Mutating a nanobody against a DUF4054 protein

The target is the DUF4054 domain-containing protein of Acinetobacter qingfengensis.

Target sequence: MSVNFTNKPNYFFFAQALINFLQGKIQSGVITDSRHSFALATIYETFGQDLAASTANLDGILNIADNYYAGDDPQQKLIEQYRINAESNQIEFIFNEATVNAIKYGAELHAPDPTLYE

Starting nanobody, numbered sequentially along the chain: QVQLQESGGGLVQAGGSLRLSCAKSGRPVRVYAMGWFRQAPGKEREFVAAIYRFTDSSNYADSVKGRFTILRDKGMNTAYLQMNSLEPEDTAVYYCAAALLEPFSLEGVNFWGQGTQVTVSS

Here is the predicted structure of the unmutated complex.
């Protein structure tokens, strides 16, 4: 078993926090369709960090988070694409509509197999 | 399993061009970066080029800047390396590589192809 993540211990933790946040927004009805934007500051709050002082590598976190899937089909990802607008400090997500629907009705999201990262 | 398969290697005269392709298949996992390393006889494997999913940006070894161009399809299931103005010093086995997380480096690469030989004759 590799210990490659001792200096990157928070990627999986932060990815799960982000996914929990998105799942909550879907279940509460804030996210209603395949596209939704958030301020980057809001995203960093899910990591427990202030955007201006953050040490979290958003690219690394998103590269794990966008491999989360619903149900038992690893092809049924939640996040299809994302776009960061540095001028407006916003991130736009493009979601898989079937996966958003599944989450609305109680489907669980699953992390990618961590052994792939070893 | 994630698999990388290179194609497009071969023999070419100096000044010529080749285009390498790398297809990612197997488990449907999205990668942070795809790219190429090469290994010449008697030398260590060295970075050539990378393309990144998030920014769609590219990075190149100094020795190939201006001559090589890395490209990918929209889903980053295929990467291409366009090699122009080839020199005998470019002769090597070229390996496709993919990384799930930064950095895109020998230590950070998660998946390797089997390699394709490129030979540049003088």
């Amino acid at each position: 078993m590799s210990v490659n993540f001792t200096n990157k211990p928070n990627y999986f933790f932060f990815a799960q926090a982000l996914i929990n946040f998105l799942q909550g927004k879907i279940q509460s009805g804030v996210i209603t369709d395949s596209r939704h934007s958030f301020a980057l500051a809001t995203i960093y709050e899910t990591f427990g960090q202030d955007l201006a002082a953050s040490t979290a590598n958003l690219d690394g976190i998103l590269n794990i988070a966008d491999n989360y899937y619903a149900g038992d089909d690893p092809q049924q990802k939640l996040i299809e694409q994302y776009r960061i607008n540095a001028e407006s400090n916003q991130i736009e997500f493009i979601f898989n509509e079937a996966t958003v629907n599944a989450i609305k009705y109680g489907a669980e999201l699953h992390a990618p197999d961590p052994t792939l990262y070893e | 399993q994630v698999q990388l398969q290179e194609s497009g290697g071969g023999l070419v005269q100096a000044g010529g061009s080749l285009r390498l392709s790398c297809a990612k298949s197997g488990r449907p996992v999205r990668v942070y970066a795809m790219g190429w390393f090469r290994q010449a006889p008697g030398k260590e494997r060295e970075f050539v080029a990378a393309i990144y999913r998030f920014t769609d940006s590219s990075n190149y070894a100094d020795s190939v800047k201006g001559r090589f161009t890395i490209l990918r399809d929209k889903g980053m299931n295929t990467a291409y390396l366009q090699m122009n103005s080839l020199e005998p010093e470019d002769t090597a086995v070229y390996y496709c590589a993919a990384a799930l997380l930064e950095p895109f480096s020998l230590e950070g690469v998660n998946f390797w192809g089997q390699g394709t030989q490129v030979t540049v004759s003088s």

Every structure and every verdict on binding here comes from prediction, not measurement.

1. Q: The nanobody's V29, in CDR1, only grazes the target's N67 and L116. What does V29->I do? A: The mutation is predicted to be beneficial, and this variant becomes the running best. I29 packs against target N67 and Y117, so its extra carbon probably fills space that valine leaves open.

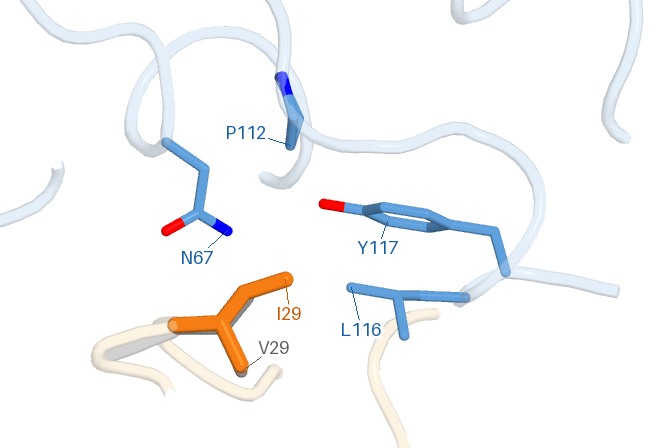
V29->I beside target N67, L116 and Y117, with the old side chain gray, the new one orange and target residues blue. Each close-up shows one of several predicted models, with close polar atoms joined by dashes; only those that persist from model to model count as bonds in the text.

2. Q: With I29 resting against the target's N67 and Y117, how does I29->T fare? A: The predicted effect is negative, and I29 stays. The variant cannot be placed on the target with confidence. Threonine is shorter and more polar, which likely costs it isoleucine's nonpolar packing.

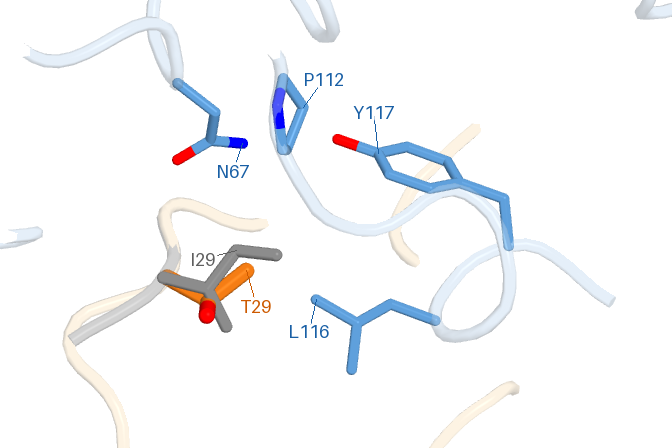
I29->T, shown with target N67, P112, L116 and Y117.

3. Q: In CDR3, L101 lies against the target's K8, Y11, I64 and Y117. What follows from L101->Y? A: It is predicted to be strongly deleterious, so leucine remains. No reliable pose emerges. The space among these target residues may be unable to take a long, rigid ring.

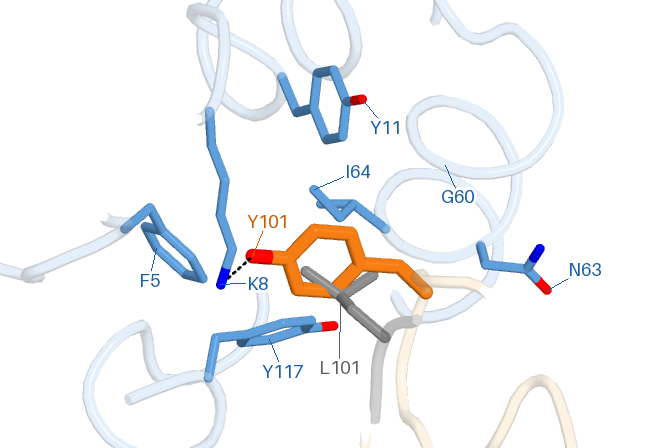
L101->Y among target residues including K8, Y11, I64 and Y117.

4. Q: R30 in CDR1 forms a salt bridge with target E80, packs against K77 and hydrogen-bonds to the target backbone at D66 and I79, while its own backbone bonds to target N67. What about R30->Q? A: The predicted effect is strongly negative, and R30 is kept. The bound arrangement becomes uncertain. Glutamine can donate hydrogen bonds, but it lacks the charge and probably the reach to serve these partners together.

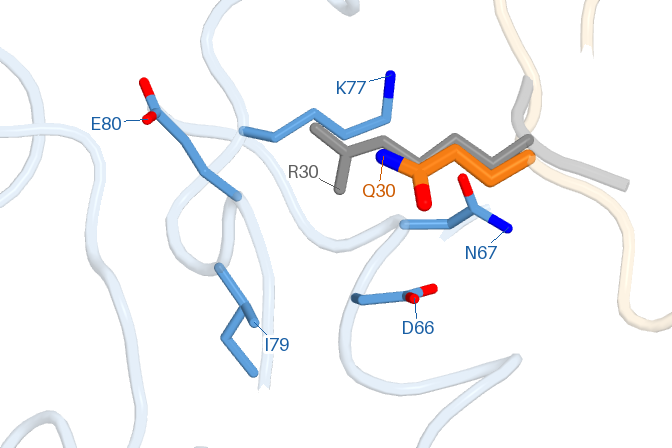
R30->Q with target D66, N67, K77, I79 and E80.

5. Q: Y32, also in CDR1, leans on the target's N63. How does Y32->T compare? A: This variant is predicted to be deleterious and is set aside. T32 hydrogen-bonds to N63, but CDR3 contacts change too: L101 trades target I64 for G60, and E102 loses its hydrogen bonds to target Y11 and N57. The tyrosine ring may help hold CDR3 in position.

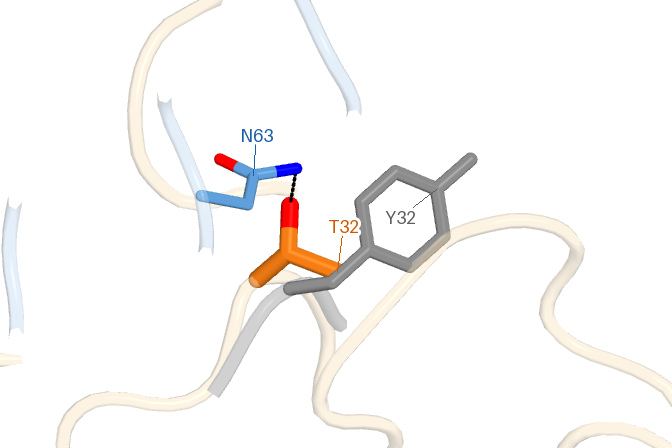
Y32->T next to target N63.

6. Q: The nanobody's L101 touches target K8, Y11, I64 and Y117. What happens with L101->V? A: The predicted effect is negative, leaving the running best unchanged. Of those partners, V101 keeps only Y117. Valine is still hydrophobic but seems too short to reach the rest.

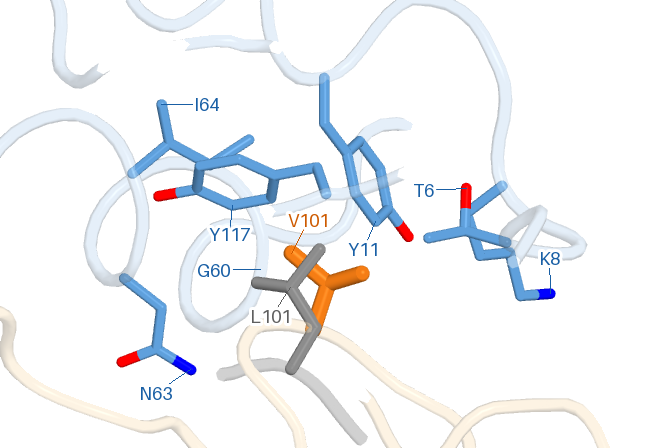
L101->V with target residues including K8, Y11, I64 and Y117.

7. Q: Back in CDR1, I29 contacts target N67 and Y117. What does I29->F bring? A: It is predicted to be strongly deleterious, and isoleucine is retained. There is no dependable model of the complex, but a plausible reading is that the ring is too bulky for this site.

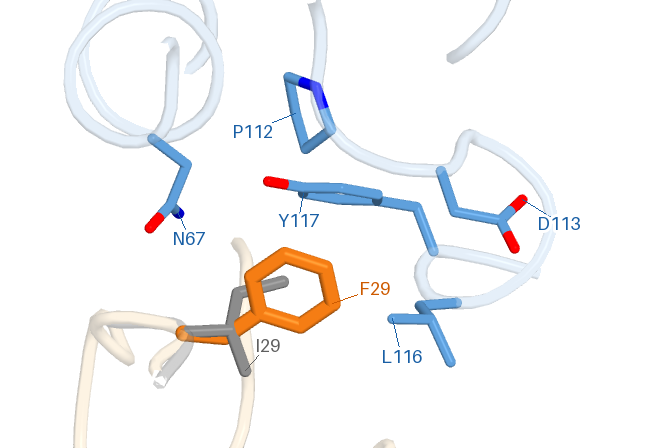
I29->F near target N67, D113, L116 and Y117.

8. Q: F54 in CDR2 packs against the target's D59, N63 and Y82. How does F54->N turn out? A: The predicted effect is positive, and N54 joins I29 in the running best. Asparagine still lies against Y82 and now hydrogen-bonds to both N63 and Y82. A smaller polar group may suit this partly acidic surface better than a phenyl ring does.

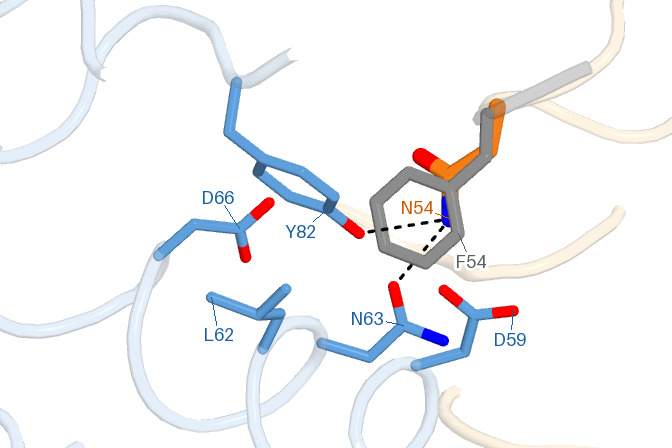
F54->N with target residues including D59, N63 and Y82.

9. Q: The nanobody's N54 hydrogen-bonds to target N63 and Y82 and rests on the latter. What comes of N54->T? A: The mutation is predicted to be neutral, so N54 stays. T54 keeps the Y82 packing without either hydrogen bond. This suggests that modest size and polarity matter more here than those particular bonds.

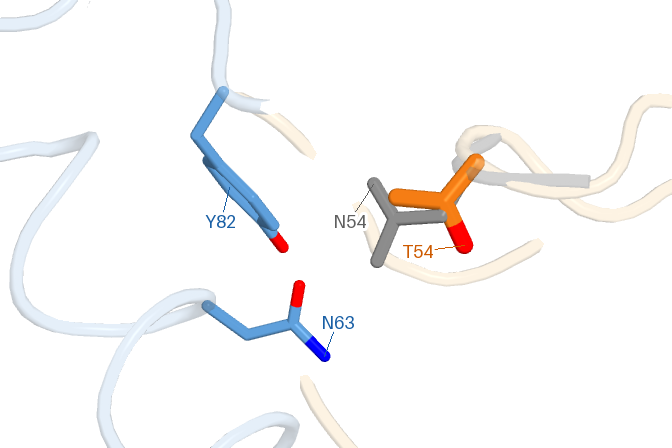
N54->T beside target N63 and Y82.

10. Q: In the running best, which now carries N54, I29 still meets target N67 and Y117. What does I29->F do in this background? A: Again the predicted effect is strongly negative, and I29 remains. No trustworthy pose is found, so the CDR2 change apparently does nothing to make room for a ring in CDR1.

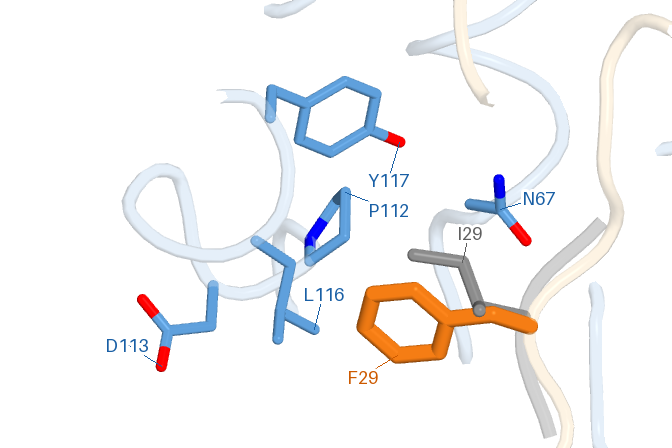
I29->F alongside target N67, P112, L116 and Y117.

11. Q: L101 in CDR3 sits among target K8, Y11, I64 and Y117. How about L101->N? A: This mutation is predicted to be strongly deleterious and is dropped. The variant's placement on the target is unresolved. Asparagine resembles leucine in shape, so polarity is the likely problem: burying an amide is costly unless it finds hydrogen-bond partners.

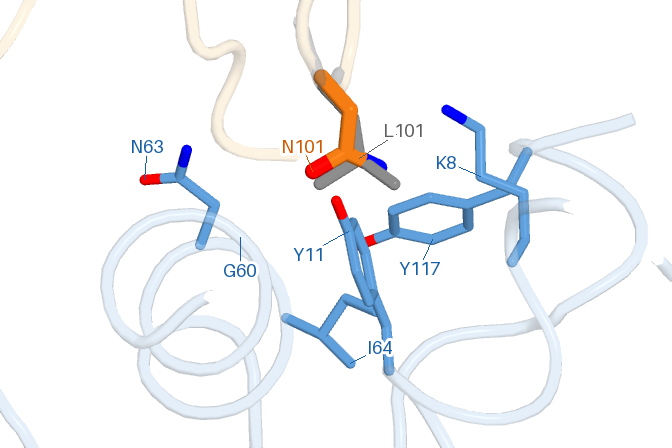
L101->N, with the variant laid onto the earlier design's pose, near target K8, Y11, I64 and Y117.

12. Q: R53 in CDR2 makes a salt bridge with target D66 and a hydrogen bond to target N63. What is the effect of R53->Y? A: The prediction is strongly negative, and arginine keeps its place. No convincing bound structure results. Tyrosine has no positive charge to pair with D66, which probably contributes to the loss.

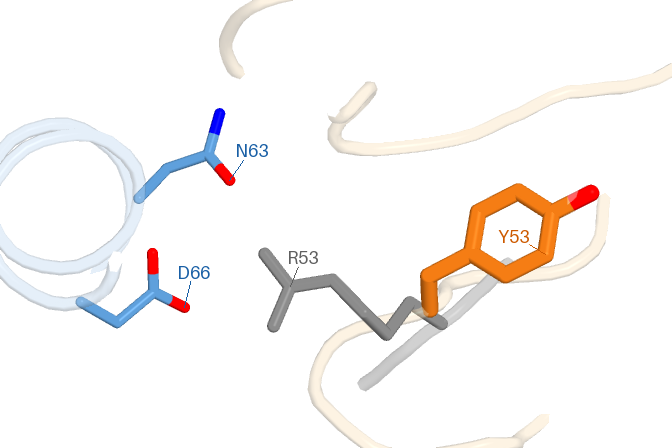
R53->Y with target N63 and D66.

13. Q: E102 in CDR3 hydrogen-bonds to target N57 and, through its own backbone, to target K8. Where does E102->P lead? A: It is predicted to be beneficial, and P102 enters the running best. Proline packs against target D59 and G60. Elsewhere in the nanobody, R27 gains a salt bridge to target D113, R30 packs against target E80, and R53 bonds to the E80 backbone. Meanwhile the nanobody's P28 leaves target P74, and R53 and N54 lose their hydrogen bonds to target N63. Proline may stiffen the loop, and removing a negative charge near D59 may also help, but this variant cannot separate the two.

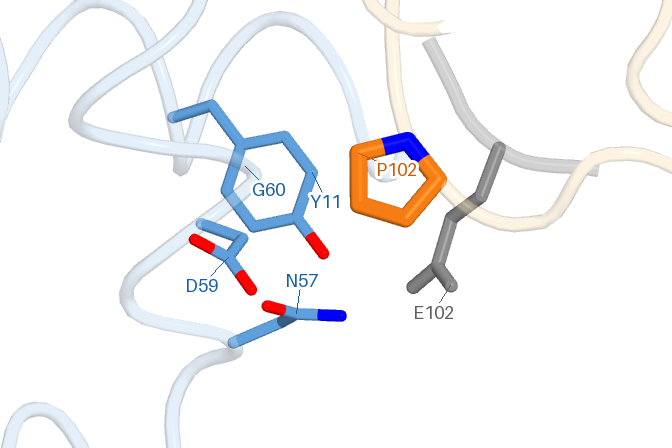
E102->P with target Y11, N57, D59 and G60.

14. Q: The nanobody's N54 now packs against target Y82 and bonds to that residue's backbone, while its own backbone bonds to target Q81. What does N54->S change? A: The predicted effect is negative, so asparagine is kept. S54 still touches Y82 and hydrogen-bonds to target D59. The nanobody's R53 switches its hydrogen bond from the target's E80 backbone to N63, and its L101 loses contact with N63. Serine may be too small to seat the loop as asparagine or threonine does, although threonine's result comes from a design without P102.

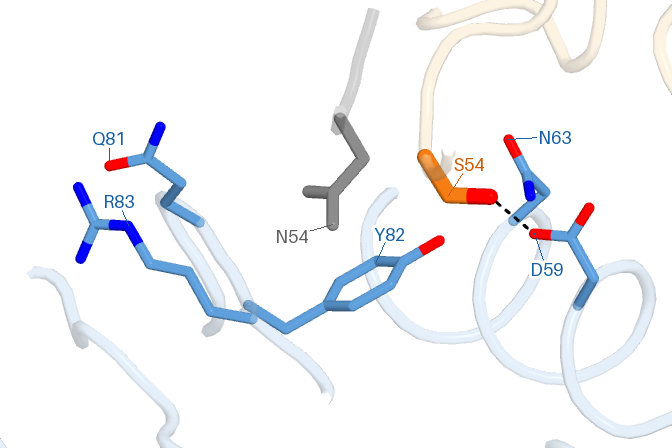
N54->S near target D59, N63, Q81 and Y82.

15. Q: R30 in CDR1 still engages target D66, N67, K77 and I79 and pairs with target E80. How does R30->T do? A: It is predicted to be deleterious, and R30 stays. T30 keeps the backbone bond to N67 and hydrogen-bonds to K77, but the salt bridge and the bonds to D66 and I79 disappear. The nanobody's P28 regains target P74, and its N54 loses the bond to target Q81. As with glutamine, lost charge and reach are the likely cause.

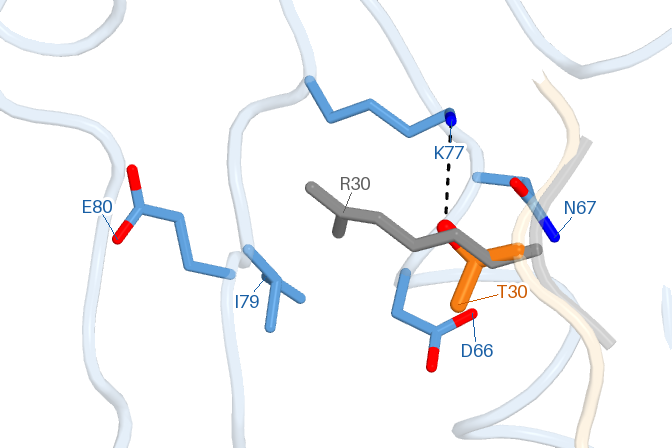
R30->T among target D66, N67, K77, I79 and E80.

16. Q: The nanobody's I29 now lies against target N67, L116 and Y117. What results from I29->L? A: The change is predicted to be neutral, and the running best keeps isoleucine. L29 touches N67 and L116 but not Y117, while its neighbor P28 picks up target P74. Either branching pattern seems acceptable in an aliphatic side chain of this size.

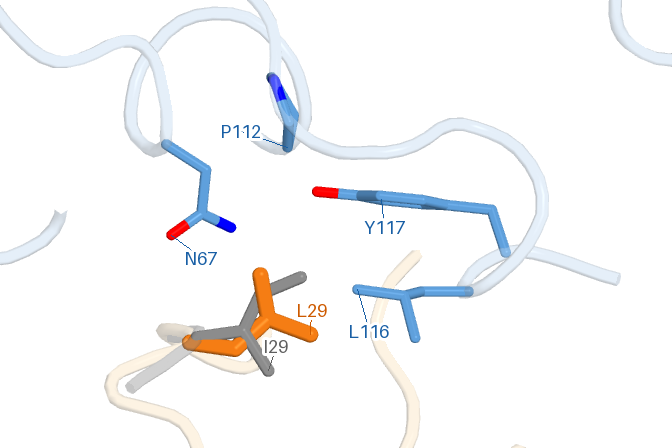
I29->L beside target N67, P112, L116 and Y117.

17. Q: R53 in CDR2 pairs with target D66 and hydrogen-bonds to the backbone of target E80. What happens with R53->W? A: The predicted effect is strongly negative, and the mutation is not carried forward. W53 makes no consistent contact with the target. Like tyrosine, tryptophan appears unable to replace a flexible, positively charged side chain facing an aspartate.

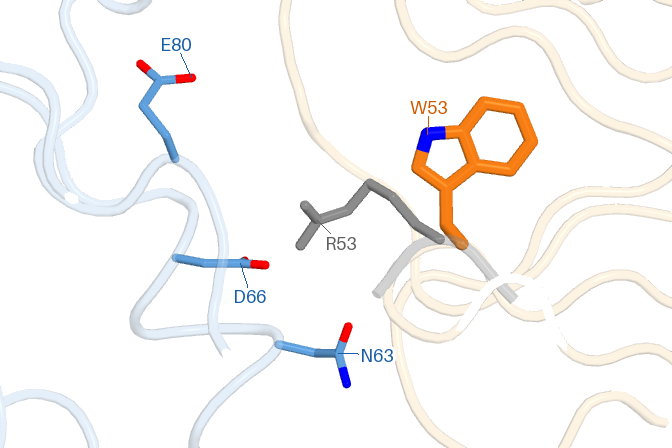
R53->W with target N63, D66 and E80.

The best design overall combines V29->I, F54->N and E102->P. It is predicted to be a large improvement on the start, and its interface is modelled with moderate confidence.

Final sequence: QVQLQESGGGLVQAGGSLRLSCAKSGRPIRVYAMGWFRQAPGKEREFVAAIYRNTDSSNYADSVKGRFTILRDKGMNTAYLQMNSLEPEDTAVYYCAAALLPPFSLEGVNFWGQGTQVTVSS

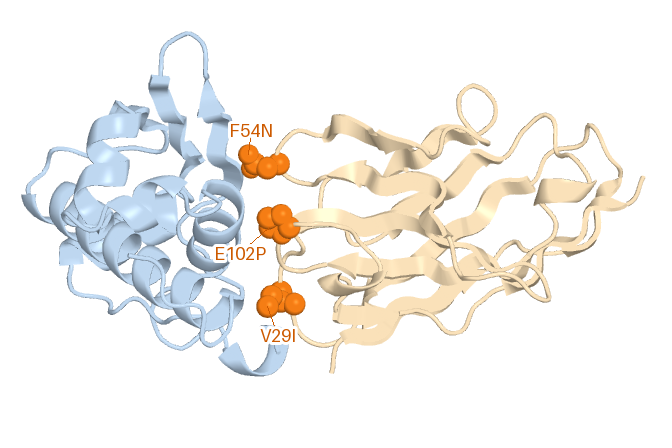
The whole final complex, with the target pale blue, the nanobody pale orange and the side chains that differ from the start as orange spheres.

What does this target want from a binder? The predictions favor arginine at nanobody positions 30 and 53, where it pairs with target E80 and D66, respectively, and also reaches the target backbone. They favor medium-sized aliphatic side chains around target L116 and Y117: isoleucine or leucine at nanobody position 29, and leucine at 101, which also reaches target I64. At position 54 they prefer a modest polar residue, asparagine or threonine, against target Y82, and at 102 they prefer proline to glutamate beside target D59 and G60. Tyrosine does better than threonine at position 32, over target N63. The nanobody's R27, P28 and L100 also make contacts, but no variant tests them.

The predictions weigh against aromatic rings at 29, 53 and 101, polar or shorter side chains at 29 and 101, shorter uncharged residues at 30, and both phenylalanine and serine at 54. A new hydrogen bond is no guarantee of a predicted gain: the nanobody's T32, S54 and T30 each make one, yet each variant loses other contacts and falls behind the running best.